The target is a bacterial transcriptional regulator of the BadM/Rrf2 family: MKLTAFTDYSLRVLIYLAADPDRRATIAEICRAFDIKENHLTKVVHHLGKRGWVATTRGKGGGLVLAKAASEICVGHVVRDTEGQAAPAECFAQEESSCAIVSCCRLKGVLAEAVKAFYAVLDRYTLADITRNPRELAGILHIHRPQVATAIA

The starting design is a 67-residue minibinder: NFYEEIDERTDEALDALNALYDRTKAAEERGVPLDGPGISDDEYDDTKDRILDIYLYYMALWRALNQ

Structure prediction before any mutation:
């Protein structure tokens, strides 16, 4: 299963803000930290604001902070919110070329069960949990983490 | 595809809005008149929010049609 870029960037925004929760960060500085295009992060931040994960200040460059304590931010809830607002997840995107028969319904059922188990794991963690152990992270949040030098565009 | 098209159209709108805002702020900082109409902070925020609300609407519609 592969998370969308939208979800990846959403988690990076939240992790960045959690590292220094008392300081308002700008979209521009987060873009520089992760080498992300500003328009992409603008879309992400707008969604996170609409969903109540971040609080933004009006004006270009006004900045953002977490809207709630990192210990109150469930990782599974964030991922559900951001996967629902992005392009369809790739795990369900391929049925049109190979899915001509009802047999795809059983495979779809197995994959739905796997997705449920995936979210069951994520639901056990808060943003605080994952920002408390950055040095030992191998990929719970860094799902094949893009390199700092990797061009996303 | 439809997803990429909406994403690109949204980028074009954001780029145009940001360019207008940047020109407006640059002219204000230098104390010179702007070539053409400017944009206030409130107009910028309201227009940006509208562009992004439209983006989110079409993304949600795309997801619903392709589930």
């Amino acid at each position: 299963m592969k998370l969308t870029a939208f979800t990846d960037y959403s988690l990076r925004v939240l992790i960045y803000l959690a590292a220094d929760p008392d300081r308002r960060a700008t979209i521009a500085e987060i873009c520089r930290a992760f080498d992300i295009k500003e328009n992409h992060l603008t879309k992400v931040v707008h969604h996170l604001g609409k969903r109540g994960w971040v609080a933004t200040t009006r004006g270009k460059g006004g900045g953002l902070v977490l809207a709630k304590a990192a210990s109150e931010i469930c990782v599974g809830h964030v991922v559900r919110d951001t996967e629902g607002q992005a392009a369809p997840a790739e795990c369900f995107a391929q049925e049109e070329s190979s899915c001509a028969i009802v047999s795809c319904c059983r495979l779809k059922g197995v994959l739905a069960e796997a997705v449920k188990a995936f979210y069951a794991v994520l639901d056990r963690y808060t943003l605080a949990d994952i920002t408390r152990n950055p040095r030992e992270l191998a990929g719970i949040l860094h799902i094949h983490r893009p390199q700092v030098a990797t061009a996303i565009a | 595809n439809f997803y990429e098209e909406i994403d690109e159209r949204t980028d074009e709108a954001l780029d145009a809005l940001n360019a207008l805002y940047d020109r407006t702020k640059a002219a204000e900082e230098r104390g010179v008149p702007l070539d053409g109409p400017g944009i206030s902070d409130d107009e910028y925020d309201d227009t940006k929010d509208r562009i992004l609300d439209i983006y989110l609407y079409y993304m949600a519609l795309w997801r619903a049609l392709n589930q």

The binder meets the site with two helices. The first lies against the target's Asn39 and Lys43 and reaches its Lys60. The second runs past the target's Thr42, Lys43, His46, His47 and Lys50, and also meets a loop carrying Arg58, Gly59 and Lys60. All structures and binding changes here are computed, not measured. Every edit is made in the binder, and each mutant is compared with the parent, meaning the best design so far.

Would leucine 14 to glutamate, aspartate 15 to glutamine and arginine 63 to asparagine together weaken or strengthen predicted binding?

Result: Weaken it greatly. In the parent, Leu14 rests against the target's Asn39, Asp15 hydrogen-bonds to it, and Arg63 grazes the target's Glu83 and Gly84. The mutant has no reliable modelled placement, so its contacts are unknown and no single edit can be blamed from this comparison.

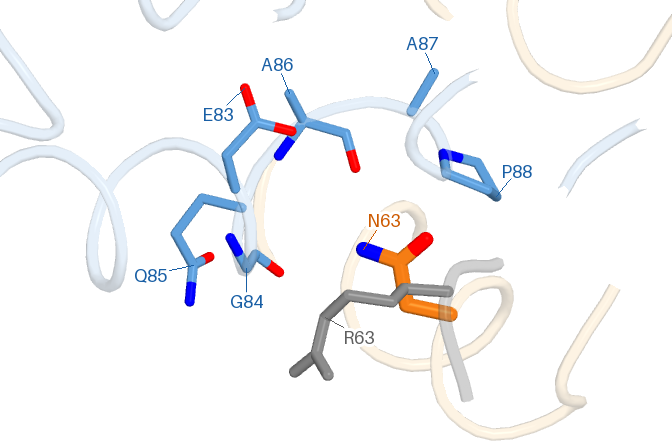
Arginine 63 to asparagine, overlaid on the parent's pose near target Glu83 and Gly84, with the old side chain gray, the new one orange and target residues blue. In every panel, a dashed line is a polar contact in that particular model; the description keeps to bonds found in a majority of the models.

True or false: aspartate 15 to glutamine alone is predicted to favor binding.

Result: False; it strongly disfavors predicted binding. Again the binder cannot be placed with confidence. Glutamine is longer and uncharged, so the hydrogen bond to the target's Asn39 may depend on aspartate's reach or charge. This edit could by itself account for the previous loss.

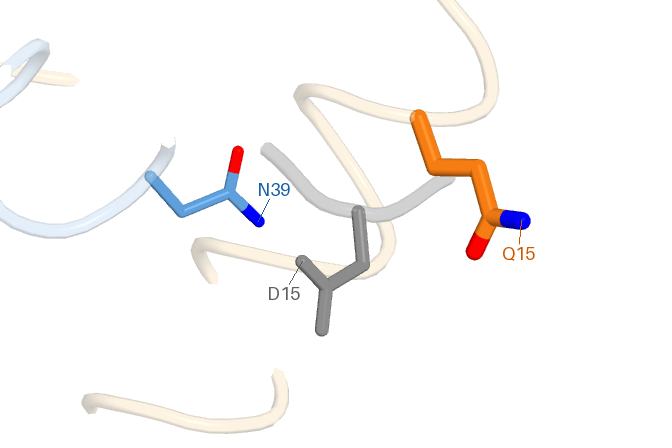
Aspartate 15 to glutamine, beside target Asn39.

Would ordering aspartate 42 to histidine be expected to give a better binder?

Result: No, an equivalent one, and the parent stays. A salt bridge to the target's Arg58 dwindles to a glancing touch, while the binder's Gln67 gains contact with the target's Ala86. The bridge seems dispensable, perhaps because the parent's Asp45 and Asp46 also pair with that arginine.

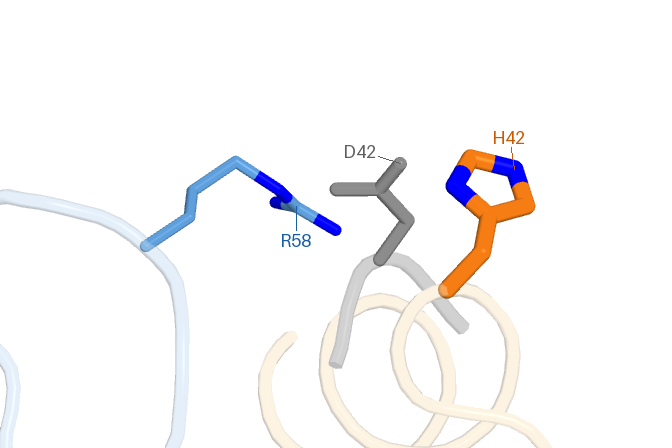
Aspartate 42 to histidine, beside target Arg58.

How is predicted binding affected by aspartate 22 to tyrosine, tyrosine 44 to glutamine and tyrosine 55 to aspartate?

Result: Very negatively. The parent's Asp22 forms a salt bridge with the target's Lys60, Tyr44 leans on that lysine, and Tyr55 lies against the target's Lys43. The mutant removes a charge and two rings at once and settles into no dependable pose, leaving the separate effects unresolved.

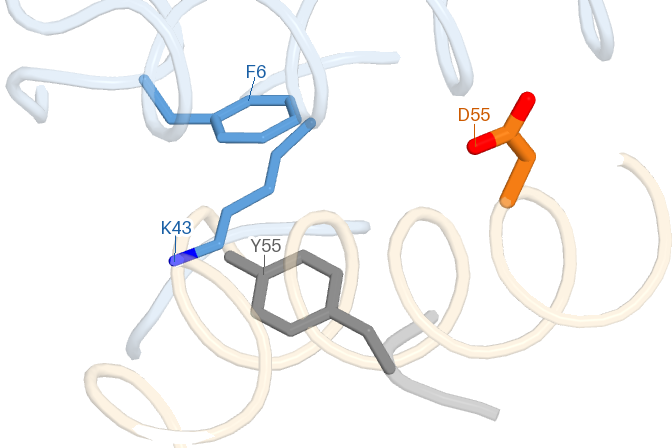
Tyrosine 55 to aspartate, overlaid on the parent's pose near target Phe6 and Lys43.

Where should leucine 52 to asparagine rank in predicted binding?

Result: Far below the parent. Leu52 nestles among the target's Thr42, Lys43 and His46, in the middle of the site. With asparagine there, no convincing complex emerges. A polar amide is probably a poor substitute for a hydrophobic side chain covering the carbon-rich parts of those residues.

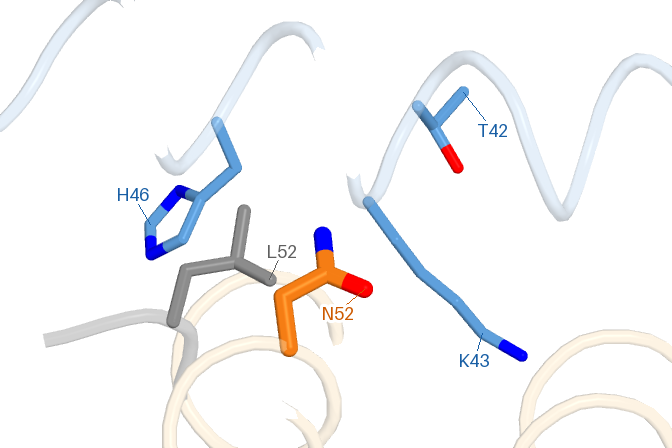
Leucine 52 to asparagine, among target Thr42, Lys43 and His46.

Would lysine 48 to tyrosine be predicted to mature affinity?

Result: No, it sharply erodes predicted affinity. Lys48 only brushes the target's Thr42, yet the mutant's placement becomes uncertain. That faint contact does not explain the loss, though a rigid ring may not fit where a flexible lysine does.

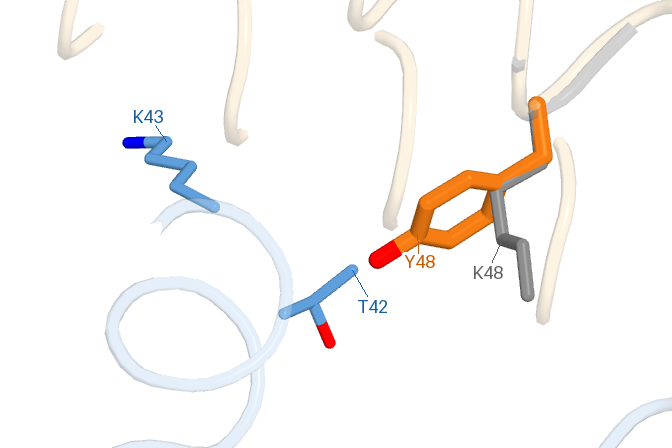
Lysine 48 to tyrosine, overlaid on the parent's pose near target Thr42 and Lys43.

Would a mutant with aspartate 45 to tyrosine, leucine 56 to aspartate and leucine 65 to glutamine bind more weakly or more strongly?

Result: More strongly, by prediction, and it becomes the parent with all three edits. Asp56 hydrogen-bonds to the target's His47, where leucine simply lay against His46 and His47. Tyr45 gives up aspartate's salt bridge to the target's Arg58 and rests on Arg58 and Gly59. Position 65, in a loop, makes no lasting contact either way.

The binder's Tyr21, Asp22 and Tyr44 all let go of the target's Lys60, so those contacts appear optional. An acid plausibly suits the histidines and lysine near position 56, but the gain belongs to the edits as a group.

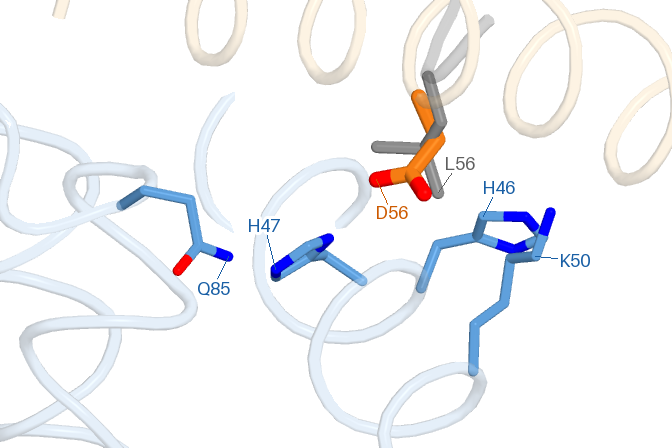
Leucine 56 to aspartate, near target His46, His47 and Lys50.

True or false: alanine 60 to aspartate is predicted to favor binding.

Result: True, and Asp60 is carried forward in the new parent. Alanine has no persistent target contact, and aspartate only skims the target's His47. So light a touch hardly explains the gain; attraction to the basic surface around the target's His47 and Arg51 may contribute.

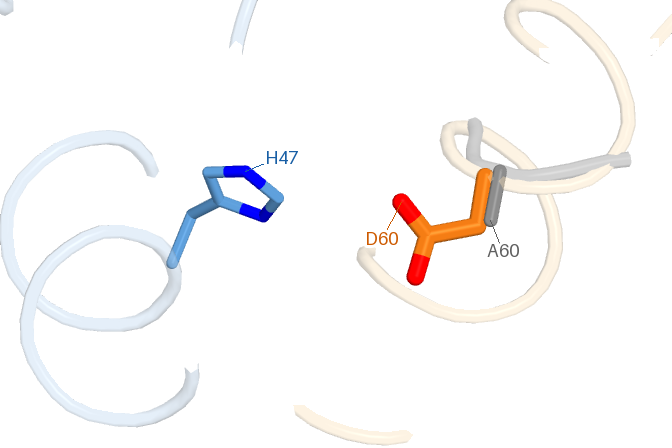
Alanine 60 to aspartate, beside target His47.

Would ordering aspartate 49 to glutamate, tyrosine 55 to isoleucine and arginine 63 to tyrosine be expected to give a better binder?

Result: No, a much worse one. Glu49 keeps the salt bridge that Asp49 now makes with the target's Arg58, but Ile55 scarcely reaches the target's Lys43. In this parent, Arg63 lies along the target's Thr82, Glu83 and Gly84 and hydrogen-bonds to the backbone of Thr82 and, through its own backbone, of Gln85. Tyr63 retains only the packing on Glu83 and Gly84. The binder also shifts, loosening its Asp56 from the target's His47. Any of the edits could contribute.

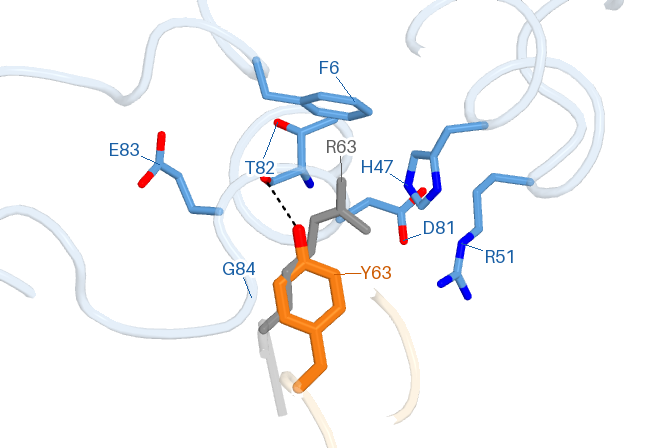
Arginine 63 to tyrosine, near target Thr82, Glu83 and Gly84.

How is predicted binding affected by aspartate 53 to arginine?

Result: Very negatively. Asp53 hydrogen-bonds to the target's His46 and pairs with its Lys50; arginine holds neither, probably because its positive charge is repelled. As the binder moves, its Tyr45 leaves the target's Gly59, and its Asp56 switches its hydrogen bond from the target's His47 to His46.

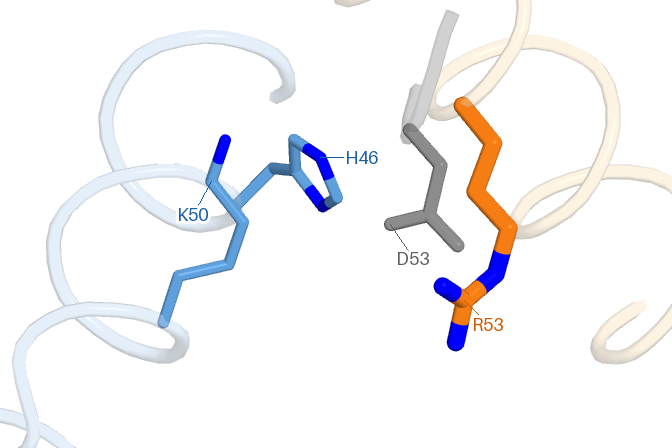
Aspartate 53 to arginine, near target His46 and Lys50.

Where should aspartate 7 to glycine rank in predicted binding?

Result: Far below the parent. The salt bridge to the target's Lys43 disappears, leaving a hydrogen bond from the binder's backbone. The charge pair probably matters, and glycine's flexibility may also destabilize the first helix.

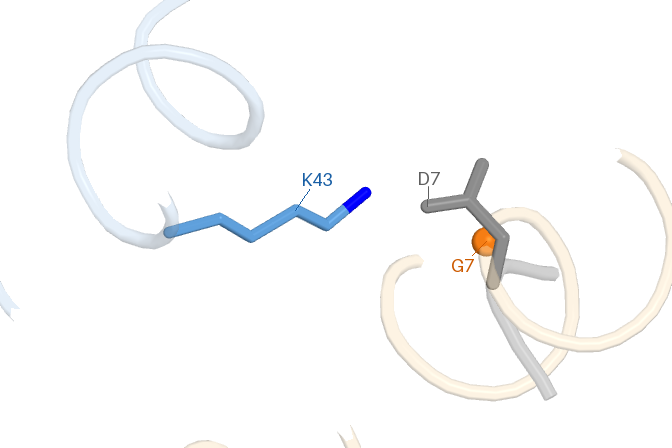
Aspartate 7 to glycine, beside target Lys43.

Would aspartate 11 to glutamate, aspartate 42 to serine and aspartate 49 to histidine be predicted to mature affinity?

Result: No, predicted affinity falls steeply. Glu11 keeps the salt bridge to the target's Lys43 and adds a hydrogen bond to its Asn39, while the binder's Asp60 gains a bridge to the target's Arg51. However, Ser42 loses a faint touch on the target's Arg58, and His49 trades a salt bridge with Arg58 for contact with the target's His46. Removing two acids near that arginine may outweigh the additions, though neither edit is isolated.

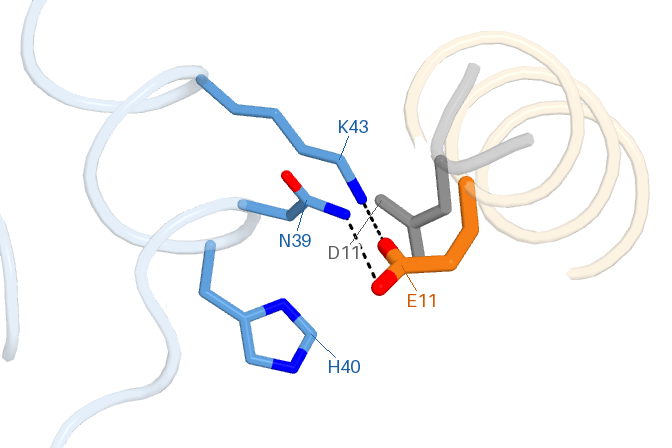
Aspartate 11 to glutamate, near target Asn39, His40 and Lys43.

Would a mutant with aspartate 15 to methionine, aspartate 49 to glutamate and tyrosine 55 to phenylalanine bind more weakly or more strongly?

Result: Far more weakly, by prediction. Glu49 still pairs with the target's Arg58 and Phe55 still covers its Lys43, but Met15 loses the hydrogen bond to the target's Asn39. Given the earlier result with glutamine, position 15 is the likeliest cause, although the other edits may share the cost.

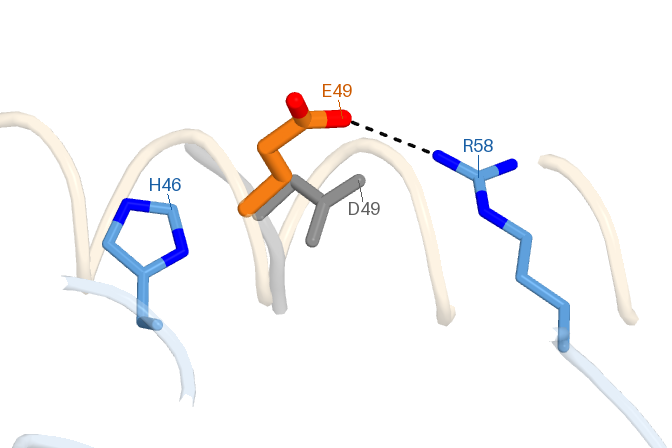
Aspartate 49 to glutamate, near target His46 and Arg58.

True or false: threonine 10 to aspartate, lysine 25 to phenylalanine and asparagine 66 to phenylalanine together favor predicted binding.

Result: False; they heavily disfavor it. Thr10 sits against the target's Lys43, whereas Asp10 hardly meets it despite the opposite charge. Position 25 has no steady target contact before or after, and position 66 swaps glancing contacts with the target's Gln85 and Ala93 for one with Ala87. The pose changes too. Lost packing at position 10 is one possible cause.

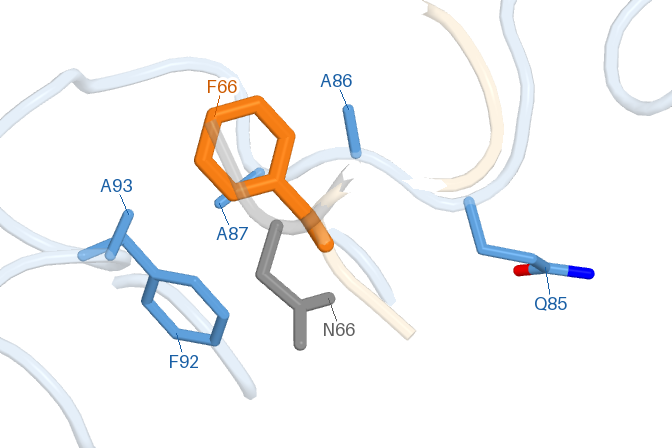
Asparagine 66 to phenylalanine, near target Gln85, Ala87 and Ala93.

Would ordering aspartate 60 to isoleucine be expected to give a better binder?

Result: No, a much worse one. The light contact with the target's His47 goes, and the binder's Arg63 stops packing against the target's Thr82. Aspartate outranks both alanine and isoleucine here, suggesting that negative charge is more useful than hydrophobic bulk.

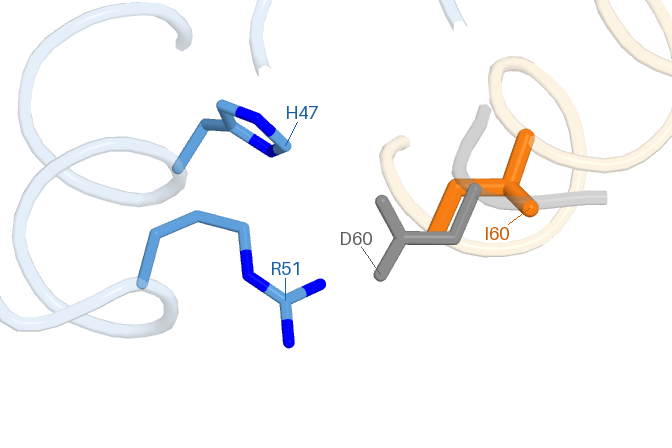
Aspartate 60 to isoleucine, near target His47 and Arg51.

How is predicted binding affected by arginine 63 to lysine?

Result: Negatively. Arginine's contacts along the target's Thr82 to Gln85 shrink to a graze of Thr82, and the binder's Asp56 loses its hydrogen bond to the target's His47. Since the charge is unchanged, arginine's longer reach and flat, hydrogen-bonding guanidinium group probably make the difference.

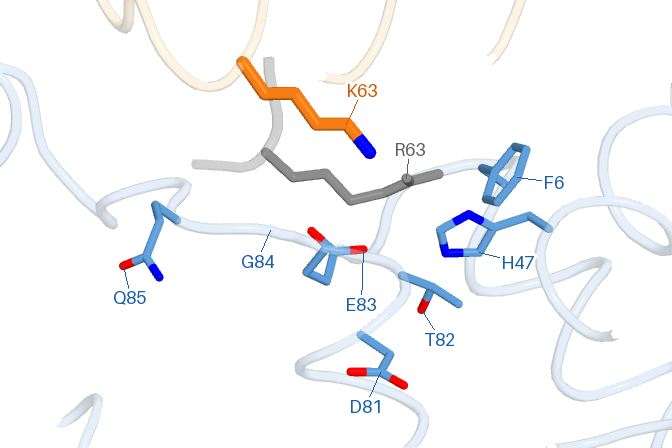
Arginine 63 to lysine, near target Thr82, Glu83, Gly84 and Gln85.

Where should tyrosine 45 to serine rank in predicted binding?

Result: About level with the parent, which is kept. Like tyrosine, serine touches the target's Arg58 and hydrogen-bonds to the backbone of its Gly59, though it no longer packs there. The binder's Tyr21 and Asp22 regain the target's Lys60, and its Asp42 pairs with Arg58 again. The ring seems unnecessary, perhaps because these contacts compensate.

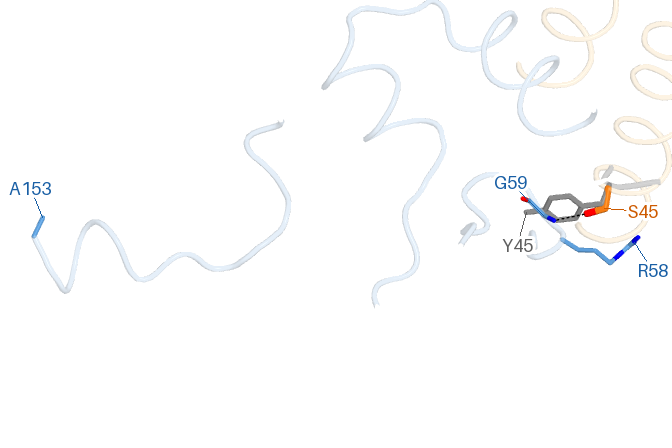
Tyrosine 45 to serine, beside target Arg58 and Gly59.

The best design carries aspartate 45 to tyrosine, leucine 56 to aspartate, alanine 60 to aspartate and leucine 65 to glutamine. It has a confidently modelled interface and is predicted to bind far better than the start: NFYEEIDERTDEALDALNALYDRTKAAEERGVPLDGPGISDDEYYDTKDRILDIYDYYMDLWRAQNQ

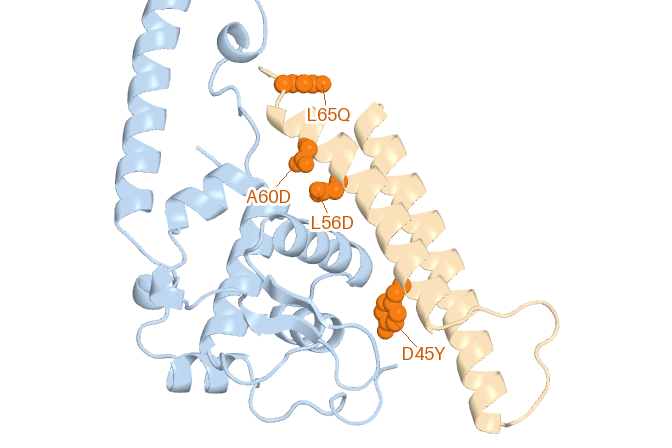
The final complex, with the target pale blue, the binder pale orange and side chains that differ from the start as orange spheres.

For this target, the predictions favor an acidic binder face around a hydrophobic center. Leu52 supplies that center, against the target's Thr42, Lys43 and His46. Single edits support Asp7 for the target's Lys43, Asp15 for its Asn39, Asp53 for its His46 and Lys50, Asp60 near its His47, and Arg63 along its Thr82 to Gln85.

With less direct evidence, they favor the binder's Asp11, Thr10 and Tyr55 around the target's Lys43, Asp56 facing its His47 and Lys50, and Asp46 and Asp49 facing its Arg58. Binder positions 42 and 45 look tolerant, and contact with the target's Lys60 seems optional.

On the binder, the predictions argue against glycine at 7, a longer neutral side chain at 15, tyrosine at 48, a polar amide at 52, positive charge at 53, hydrophobic bulk at 60, and even lysine in place of Arg63.